# An antibody Fv against a predicted transcriptional regulator from Bacillales

A helical arginine stood at the centre of the modelled site on this target, a predicted transcriptional regulator from Bacillales, or possibly one domain of it. Both antibody chains reached this arginine, which had nonpolar neighbours and acidic residues farther off. All structures and binding effects here were computed and would need experiments to confirm them.

Target sequence: MKILVKDLKQLNRLLVLNGYSKRSFGLVLDVSATTMSQICNGKRNPSPKVAKLICDELAVSFDDVFEVVTK

Starting Fv: VH: QVQLVQSGAEVKKPGASVKVSCKASGYTSTNYFMHWVRQAPGQGLEWMGEILLENDETNYNEKFNTRVTMTRDTSTSTVYMELSSLRSEDTAVYYCVLIRIPPRREPSFYWGQGTTVTVSS VL: DIQLTQSPSFLSASVGDRVTITCSASTSLKHLEWYQQKPGKAPKLLIYTISNLASGVPSRFSGSGSGTEFTLTISSLQPEDFATYYCHQSLIIPSTFGQGTKLEIK

Predicted structure:
């Protein structure tokens, strides 16, 4: 079971709209700048905890940004 | 204080293009989006797309994606919206809107005065 | 795309009345704006983030709701409140508006 960012462009747009850099967003969520950059570039799948923190901070629903895929 | 001033009214024939300008002043941040929203006579508001003032990245409403182009001239702080292959149903007032929506603060929505575009044969 | 449906599309009321306009979203939203638009003018922000009153807006305006259902309320209608009202979401592309509610004074 994996959580994918279904629309990377939308996620990155939401960060900018809310006044965050990847680094400053990571600081707010207690997530390293490297991990946040990898998530925002599609190189890392977020954990369920990190996905929830992202949604809560950006005030969006899980399905707006993420999808669950099974293997 | 933020001010948005749009170019003047335009009358066009079907098949032509229109380029509306929006000059923005009084803001100090580049993390704003400029949206374009139109309103046909007697109709509601319709989002056309956006351009990020930081890097000129654009997102267009699928309805217009092949006909709309948004560009920016940083030296004059002016954003342009060009709509090609005009039809009579493109007759509307076109607004530029400067937007930033911080998570826990009042969002910034600054509207231009509107530009009337009339498309008639 | 997030669809916003307002109800009613048209409303006639008297000065002093309490007026309620609803907005139904096709998905759960945590942000929603309300705008007032008078003829020949650009829309004016009334409410942001569902329930927060924008700066300079009279306190007779209020917003509420959660999930997919949201309301704008005018507690005591004034003559200057004759306008068209729109709900709006701007966080998820494409940004979308409700179809509008025209409020007319009897």
């Amino acid at each position: 079971m994996k959580i994918l960012v279904k629309d990377l462009k939308q996620l990155n747009r939401l960060l900018v709209l809310n006044g965050y850099s990847k680094r400053s967003f990571g600081l707010v969520l207690d997530v390293s700048a490297t991990t946040m950059s990898q998530i925002c570039n599609g190189k890392r799948n977020p954990s369920p905890k990190v996905a929830k923190l992202i949604c809560d901070e950006l005030a969006v629903s899980f399905d707006d940004v993420f999808e669950v895929v099974t293997k | 204080q933020v001010q948005l001033v749009q170019s003047g009214a335009e009358v066009k024939k079907p098949g032509a293009s229109v380029k509306v300008s929006c000059k923005a002043s009084g803001y100090t941040s580049t993390n704003y989006f400029m949206h374009w929203v139109r309103q046909a006579p007697g109709q509601g508001l319709e989002w056309m797309g956006e351009i990020l003032l930081e890097n000129d990245e654009t997102n267009y409403n699928e309805k217009f994606n092949t006909r709309v182009t948004m560009t920016r001239d940083t030296s004059t702080s002016t954003v342009y919206m060009e709509l090609s292959s005009l039809r009579s149903e493109d007759t509307a007032v076109y607004y530029c809107v400067l937007i930033r929506i911080p998570p826990r603060r009042e969002p910034s929505f600054y509207w231009g005065q509107g530009t009337t575009v009339t498309v008639s044969s | 795309d997030i669809q916003l449906t307002q109800s009613p599309s048209f409303l006639s009321a008297s000065v002093g009345d309490r007026v309620t306009i609803t907005c139904s979203a096709s998905t759960s939203l945590k942000h929603l704006e309300w705008y007032q638009q008078k003829p020949g003018k650009a829309p004016k922000l009334l409410i942001y983030t569902i329930s927060n009153l924008a700066s300079g807006v009279p306190s007779r305006f209020s917003g509420s709701g959660s999930g997919t259902e949201f309301t704008l309320t005018i507690s005591s209608l004034q003559p200057e409140d004759f306008a068209t009202y729109y709900c709006h979401q701007s966080l998820i592309i494409p940004s979308t508006f409700g179809q509008g509610t025209k409020l007319e004074i009897k």

Numbering is sequential along each chain. Residues marked VH or VL are the binder's, and unmarked residues are the target's.

At the start, the central arginine, Arg13, formed a salt bridge with VH Glu50 and hydrogen bonds with the CDR-L3 backbone. CDR-H2 reached Lys9, while CDR-H3 and CDR-L1 extended to the region from Asp56 to Ser61. A script chose the mutations, and each trial was built on and compared with the incumbent, the best design up to then.

## CDR-H3, CDR-H1 and the helical face

Trial 1 combined VH p.Pro102Leu + VH p.Arg104Lys + VL p.Ile92Tyr. VH Pro102 had grazed Leu17 and Asn18, VH Arg104 had formed a salt bridge with Glu57, and VL Ile92 had rested against Gln10 and Asp64. The variant was predicted to bind about as well as the incumbent and was not kept. Neither new VH residue held a steady contact, and VL Ile93 lost Gln10, but VL Tyr92 hydrogen-bonded to Asp64. Gains and losses may have cancelled.

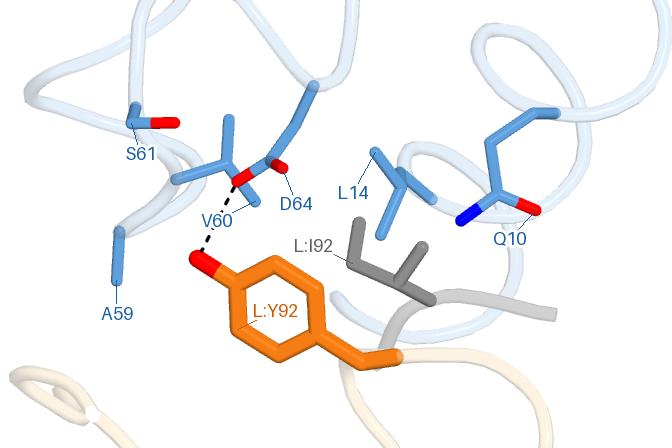
VL p.Ile92Tyr near Gln10, Leu14 and Asp64, with the old side chain gray, the new one orange and target residues blue. Each close-up shows one of several predicted models, with close polar atoms joined by dashes; some don't hold up in repeat predictions, and the text doesn't count them.

Trial 2 made VH p.Phe33Val in CDR-H1, where the ring had lain across Arg13, Val16 and Leu17. In the model, this variant associated with the target as readily as the incumbent, which stayed. Valine retained only the Leu17 contact, suggesting that a small nonpolar group could do the essential work.

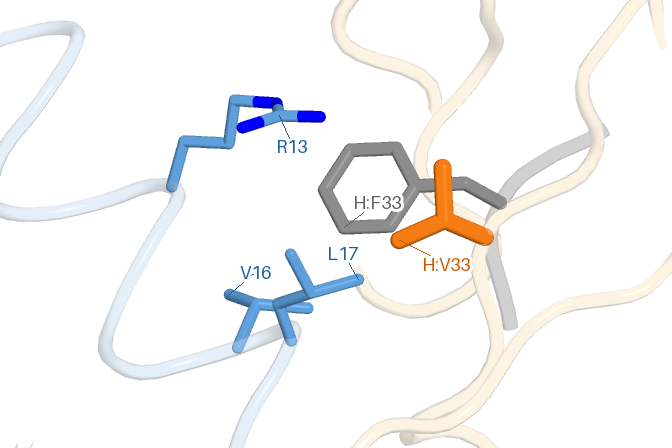
VH p.Phe33Val with Arg13, Val16 and Leu17.

Trial 3 tested VH p.Pro102Ser, replacing the proline at the fringe of Leu17 and Asn18. The substitution was neutral for predicted affinity and was set aside. Serine found no lasting partner, and VH Ile101 lost its packing with Leu17. The proline apparently contributed little.

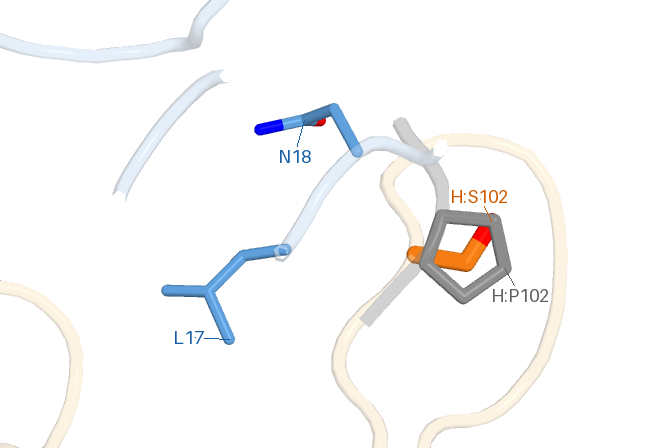
VH p.Pro102Ser with Leu17 and Asn18.

Trial 4 introduced VL p.Leu91Val in CDR-L3. The leucine had touched Leu14 and bonded to Arg13 through its backbone. Per the model, the mutation probably boosted affinity, and the variant became the incumbent. Valine kept the backbone bond, while neighbouring VL Ile92 took over the Leu14 contact. The shorter side chain may have let the loop settle more comfortably against the helix.

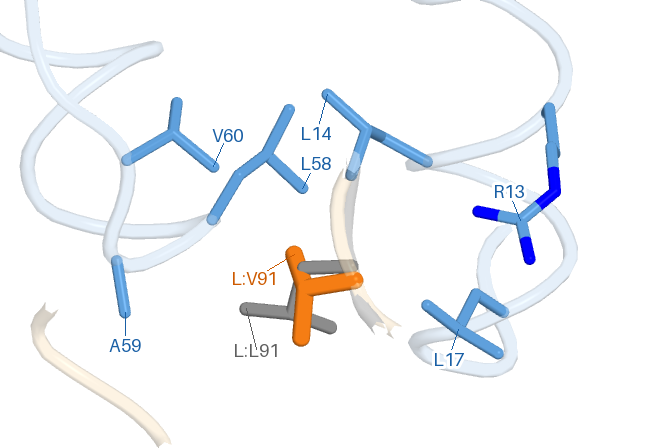
VL p.Leu91Val with Arg13, Leu14, Leu17 and Val60.

Trial 5 placed VH p.Phe33Asp at the ring covering Arg13, Val16 and Leu17. The variant was predicted to bind far worse and was dropped. It could not be placed reliably on the target, so its contacts were unknown. Since valine had been tolerated, the likely problem was the cost of burying a charge beside Val16 and Leu17, even with an arginine nearby.

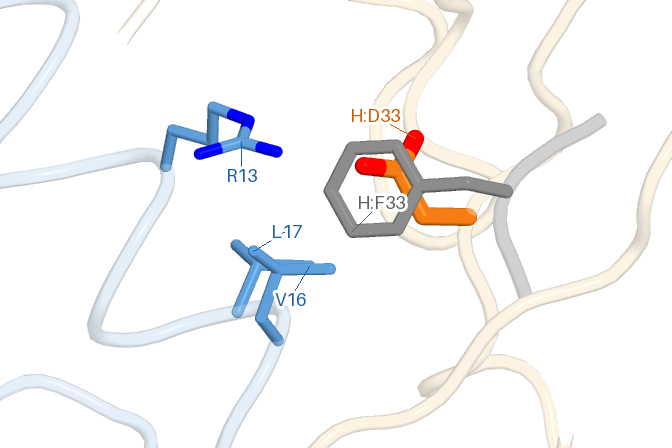
VH p.Phe33Asp with Arg13, Val16 and Leu17.

## The VL loops, from Gln10 to Asp64

Trial 6 rewrote CDR-L3 with VL p.Val91Phe + VL p.Ile92Ser + VL p.Ile93Gly. The valine's backbone had bonded to Arg13, and VL Ile92 had touched Gln10, Leu14 and Asp64. VL Ile93 had leaned on Arg13 and made a backbone bond to Gln10. The modelled variant associated less readily than the incumbent and was discarded. VL Phe91 reached Leu14, Asn18 and Val60, but the serine made only glancing contact. The backbone partners swapped, with VL Phe91 taking Gln10 and VL Gly93 taking Arg13, and VH packing on Leu17 was lost. The loop seemed to have shifted, though no single mutation could be blamed.

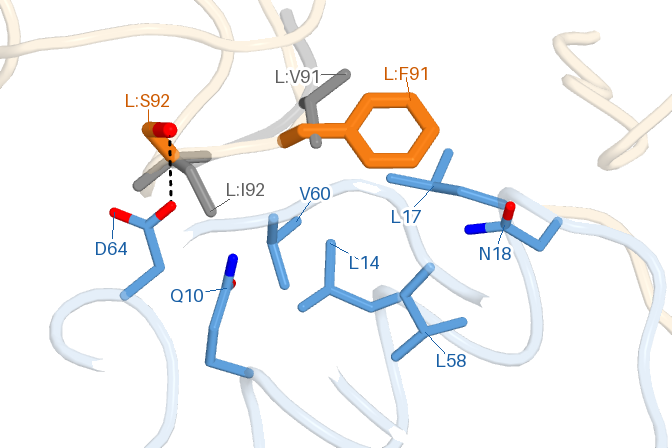
VL p.Val91Phe + VL p.Ile92Ser with Gln10, Leu14, Asn18, Val60 and Asp64.

Trial 7 made VL p.Leu29Lys at a CDR-L1 position that had no steady target contact. The substitution greatly enhanced predicted affinity and was carried forward. Lysine formed a salt bridge with Asp64, and VL Thr27 gained a hydrogen bond to the same residue. A long, positively charged side chain evidently suited this carboxylate, which leucine had no means of pairing with.

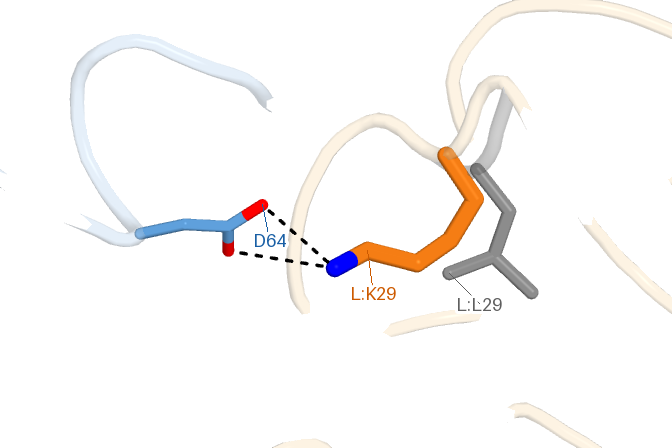
VL p.Leu29Lys with Asp64.

Trial 8 tried VL p.Thr27Phe, replacing the threonine now bonded to Asp64. Per the model, it lowered affinity sharply, and the incumbent stayed. Phenylalanine made no consistent contact. Other CDR-L1 residues gained contacts with Ala59, Val60 and Ser61, but these apparently could not make up for exchanging a hydroxyl for a bulky ring beside the aspartate.

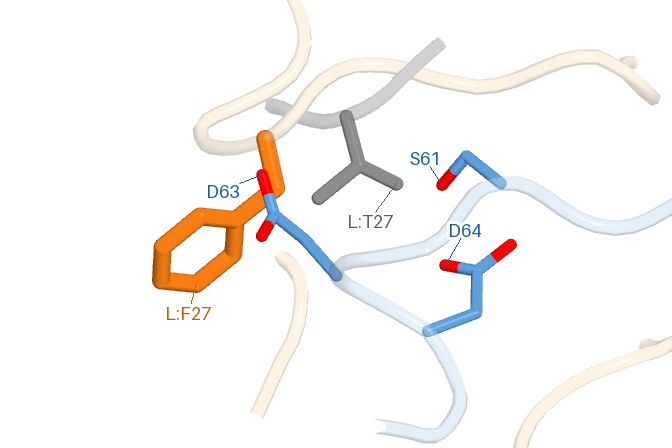
VL p.Thr27Phe with Ser61, Asp63 and Asp64.

## Where VH and VL share the site

Trial 9 combined VH p.Pro103Tyr + VL p.Ser90Ala + VL p.Ile93Phe. The proline had touched Asn18, the serine's backbone had bonded to Arg13, and the isoleucine had engaged Gln10 and Arg13. The variant was predicted to bind better and became the incumbent. VH Tyr103 made a backbone bond to Asn18 and reached Ala59, which fitted with proline's lack of a backbone NH to donate. VL Ala90 kept the Arg13 bond, and VL Phe93 spread over Lys9, Gln10 and Arg13. Such long side chains offer nonpolar stems for a ring to rest on, but the credit could not be divided among the mutations.

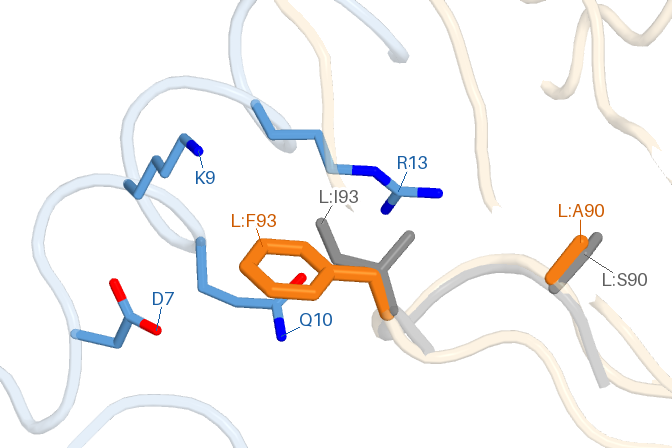
VL p.Ile93Phe + VL p.Ser90Ala with Asp7, Lys9, Gln10 and Arg13.

Trial 10 brought together VH p.Phe33Trp + VH p.Ile101Leu + VL p.Lys30Arg. The old residues had touched Arg13 and Leu17, Leu17 alone, and Ala59, respectively. In the model, the variant associated far less readily than the incumbent, and it was dropped. Tryptophan bonded to the Arg13 backbone and traded Leu17 for Val16, VH Leu101 stayed on Leu17, and VL Arg30 formed a salt bridge with Asp56. However, VL Thr27 lost Asp64, and VL Ile92 lost Gln10 and Leu14. The larger ring may have displaced the Fv, although its effect was not isolated.

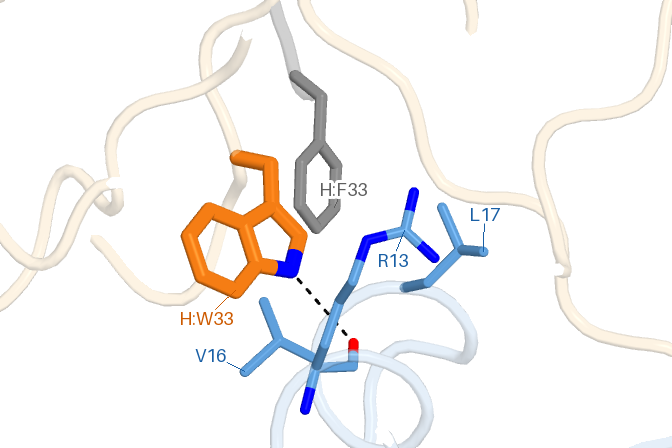
VH p.Phe33Trp with Arg13, Val16 and Leu17.

Trial 11 made VL p.Thr27Pro, again at the threonine bonded to Asp64. The substitution reduced predicted affinity and was not retained. Proline only brushed the aspartate. Like phenylalanine, it could not donate a hydrogen bond, so both results pointed to the value of the threonine hydroxyl.

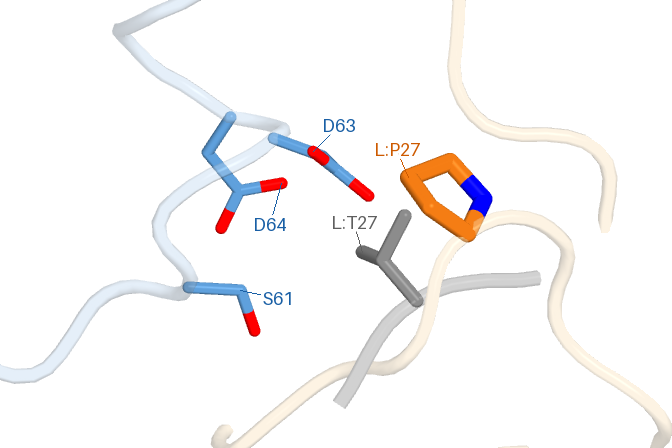
VL p.Thr27Pro with Ser61, Asp63 and Asp64.

Trial 12 combined VH p.Phe33Ser + VH p.Tyr103Leu + VL p.Phe93Met. VH Phe33 had covered Arg13 and Leu17, VH Tyr103 had engaged Asn18 and Ala59, and VL Phe93 had spanned Lys9, Gln10 and Arg13. Per the model, the set probably lowered affinity, so the incumbent stayed. Serine scarcely reached Leu17. Leucine touched Asn18, Tyr20, Glu57 and Leu58 but lacked the backbone bond. Methionine kept the Gln10 bond and the Arg13 contact while losing Lys9. Thinner coverage of the helix was a plausible shared cause.

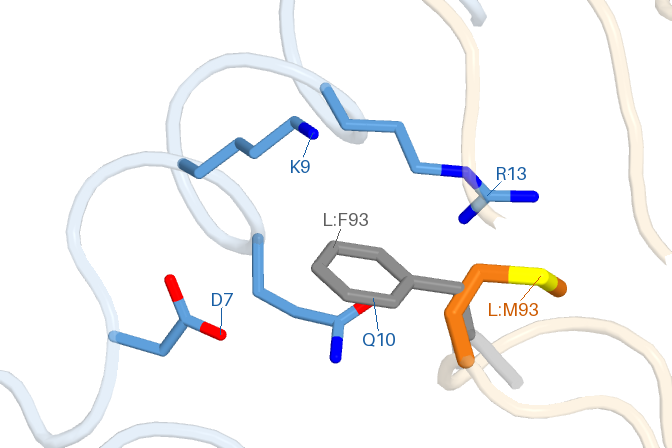
VL p.Phe93Met with Asp7, Lys9, Gln10 and Arg13.

## The VH contacts, from Lys9 to Glu57

Trial 13 tested VH p.Glu50Trp in CDR-H2, where the glutamate had lain against Arg13 and paired with its charge. The variant was predicted to bind far worse and was discarded. The model found no dependable binding arrangement. Removing the arginine's counter-charge, crowding it with an indole, or both could have been responsible.

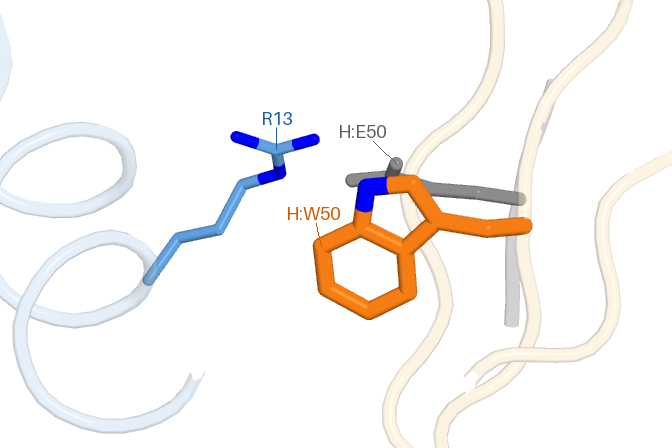
VH p.Glu50Trp with Arg13, the variant overlaid on the earlier design's pose.

Trial 14 made VH p.Tyr103Asn at the tyrosine engaging Asn18 and Ala59. The modelled variant associated about as readily as the incumbent, and the tyrosine was retained. Asparagine preserved both interactions and added a hydrogen bond to the Glu57 backbone. This suggested that the backbone bond to Asn18, which the proline and leucine versions lacked, mattered more than an aromatic ring.

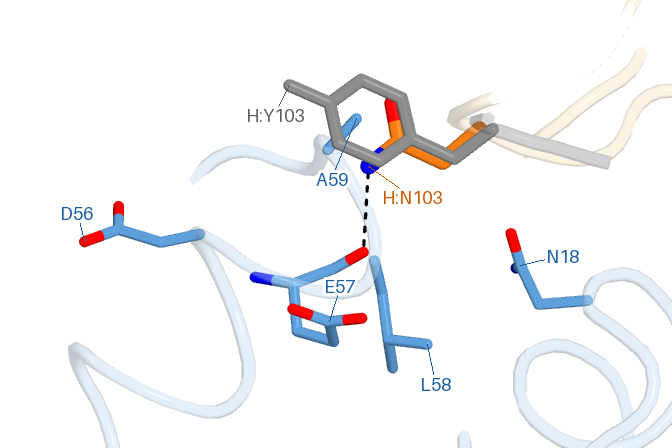
VH p.Tyr103Asn with Asn18, Glu57 and Ala59.

Trial 15 combined VH p.Phe33Tyr + VH p.His35Trp + VH p.Arg104His. The phenylalanine had touched Arg13 and Leu17, the histidine had grazed Arg13, and the arginine had paired with Glu57. The substitutions greatly reduced predicted affinity and were dropped. Tyrosine traded Arg13 for Val16, tryptophan remained marginal to Arg13, and VH His104 held no steady contact. The Glu57 bridge had also vanished in trial 1 with no net penalty, so crowding near Arg13 was a plausible, though untested, explanation.

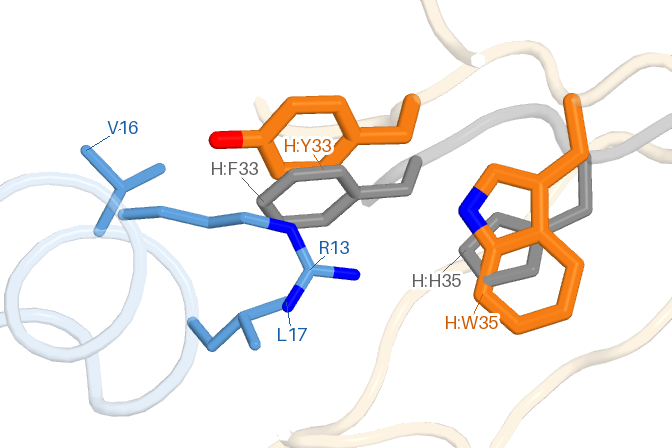
VH p.Phe33Tyr + VH p.His35Trp with Arg13, Val16 and Leu17.

Trial 16 introduced VH p.Ile101Arg + VH p.Glu106Ser + VL p.Val91Ile. The isoleucine had rested on Leu17, the glutamate had had no steady partner, and the valine's backbone had bonded to Arg13. Per the model, the combination probably lowered affinity, and it was not kept. Each new residue behaved much like its predecessor, although VH Tyr103 lost Ala59. The contacts explained little, but a charge beside Leu17 or extra bulk at VL position 91 may have been costly.

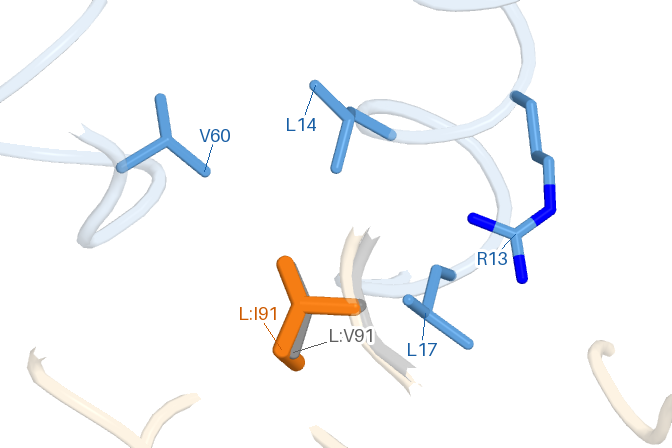
VL p.Val91Ile with Arg13, Leu14, Leu17 and Val60.

Trial 17 made VH p.Glu57Gly in CDR-H2, where the glutamate had only skimmed Lys9. The variant was predicted to bind about equally well, and the incumbent stayed. Glycine made no steady contact. Despite their opposite charges, the glutamate and lysine had apparently never formed a useful pair.

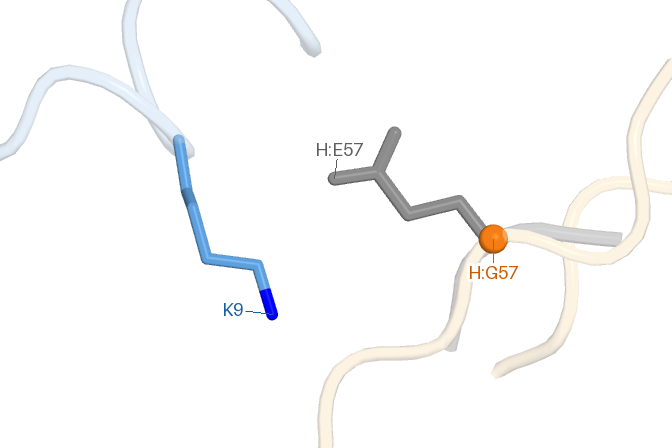
VH p.Glu57Gly with Lys9.

## The whole interface

The best design came from trial 9 and carried VH p.Pro103Tyr + VL p.Leu29Lys + VL p.Ser90Ala + VL p.Leu91Val + VL p.Ile93Phe. It was predicted to bind far better than the starting Fv, with a confidently modelled interface.

Final Fv: VH: QVQLVQSGAEVKKPGASVKVSCKASGYTSTNYFMHWVRQAPGQGLEWMGEILLENDETNYNEKFNTRVTMTRDTSTSTVYMELSSLRSEDTAVYYCVLIRIPYRREPSFYWGQGTTVTVSS VL: DIQLTQSPSFLSASVGDRVTITCSASTSKKHLEWYQQKPGKAPKLLIYTISNLASGVPSRFSGSGSGTEFTLTISSLQPEDFATYYCHQAVIFPSTFGQGTKLEIK

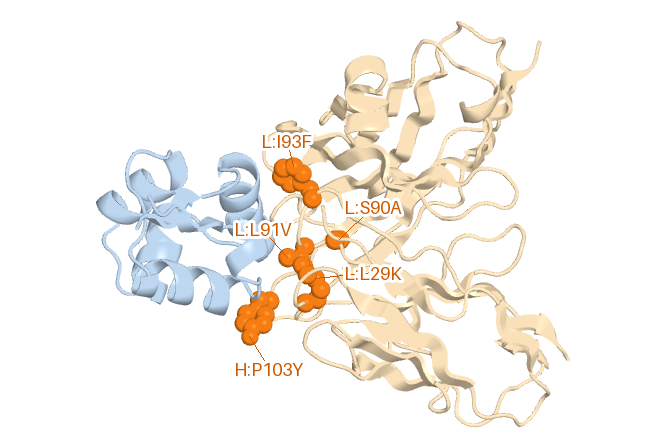
The whole final complex, with the target pale blue, the binder pale orange and the side chains that differ from the start as orange spheres.

The predictions favored surrounding Arg13 with a carboxylate at VH position 50 and backbone bonds from VL positions 90 and 91. Compact valine suited VL position 91, with VL Ile92 covering Leu14. At Asp64, they favored a positive charge at VL position 29, the largest gain from a single mutation, together with a hydroxyl at VL position 27.

Around Leu17, they favored nonpolar residues, namely phenylalanine or valine at VH position 33, with isoleucine retained at VH position 101. Tyrosine and asparagine both served at VH position 103, each with a backbone bond to Asn18. Phenylalanine at VL position 93 covered Lys9, Gln10 and Arg13, though its benefit was seen only in combination. VH positions 57 and 102 tolerated the changes tried.

The clearest things to avoid, by these predictions, were an acid at VH position 33, tryptophan in place of VH Glu50, and nonpolar replacements for VL Thr27. Larger side chains at VH positions 33 and 35 or VL position 91 were also suspect, although the evidence against them came mostly from combined mutations.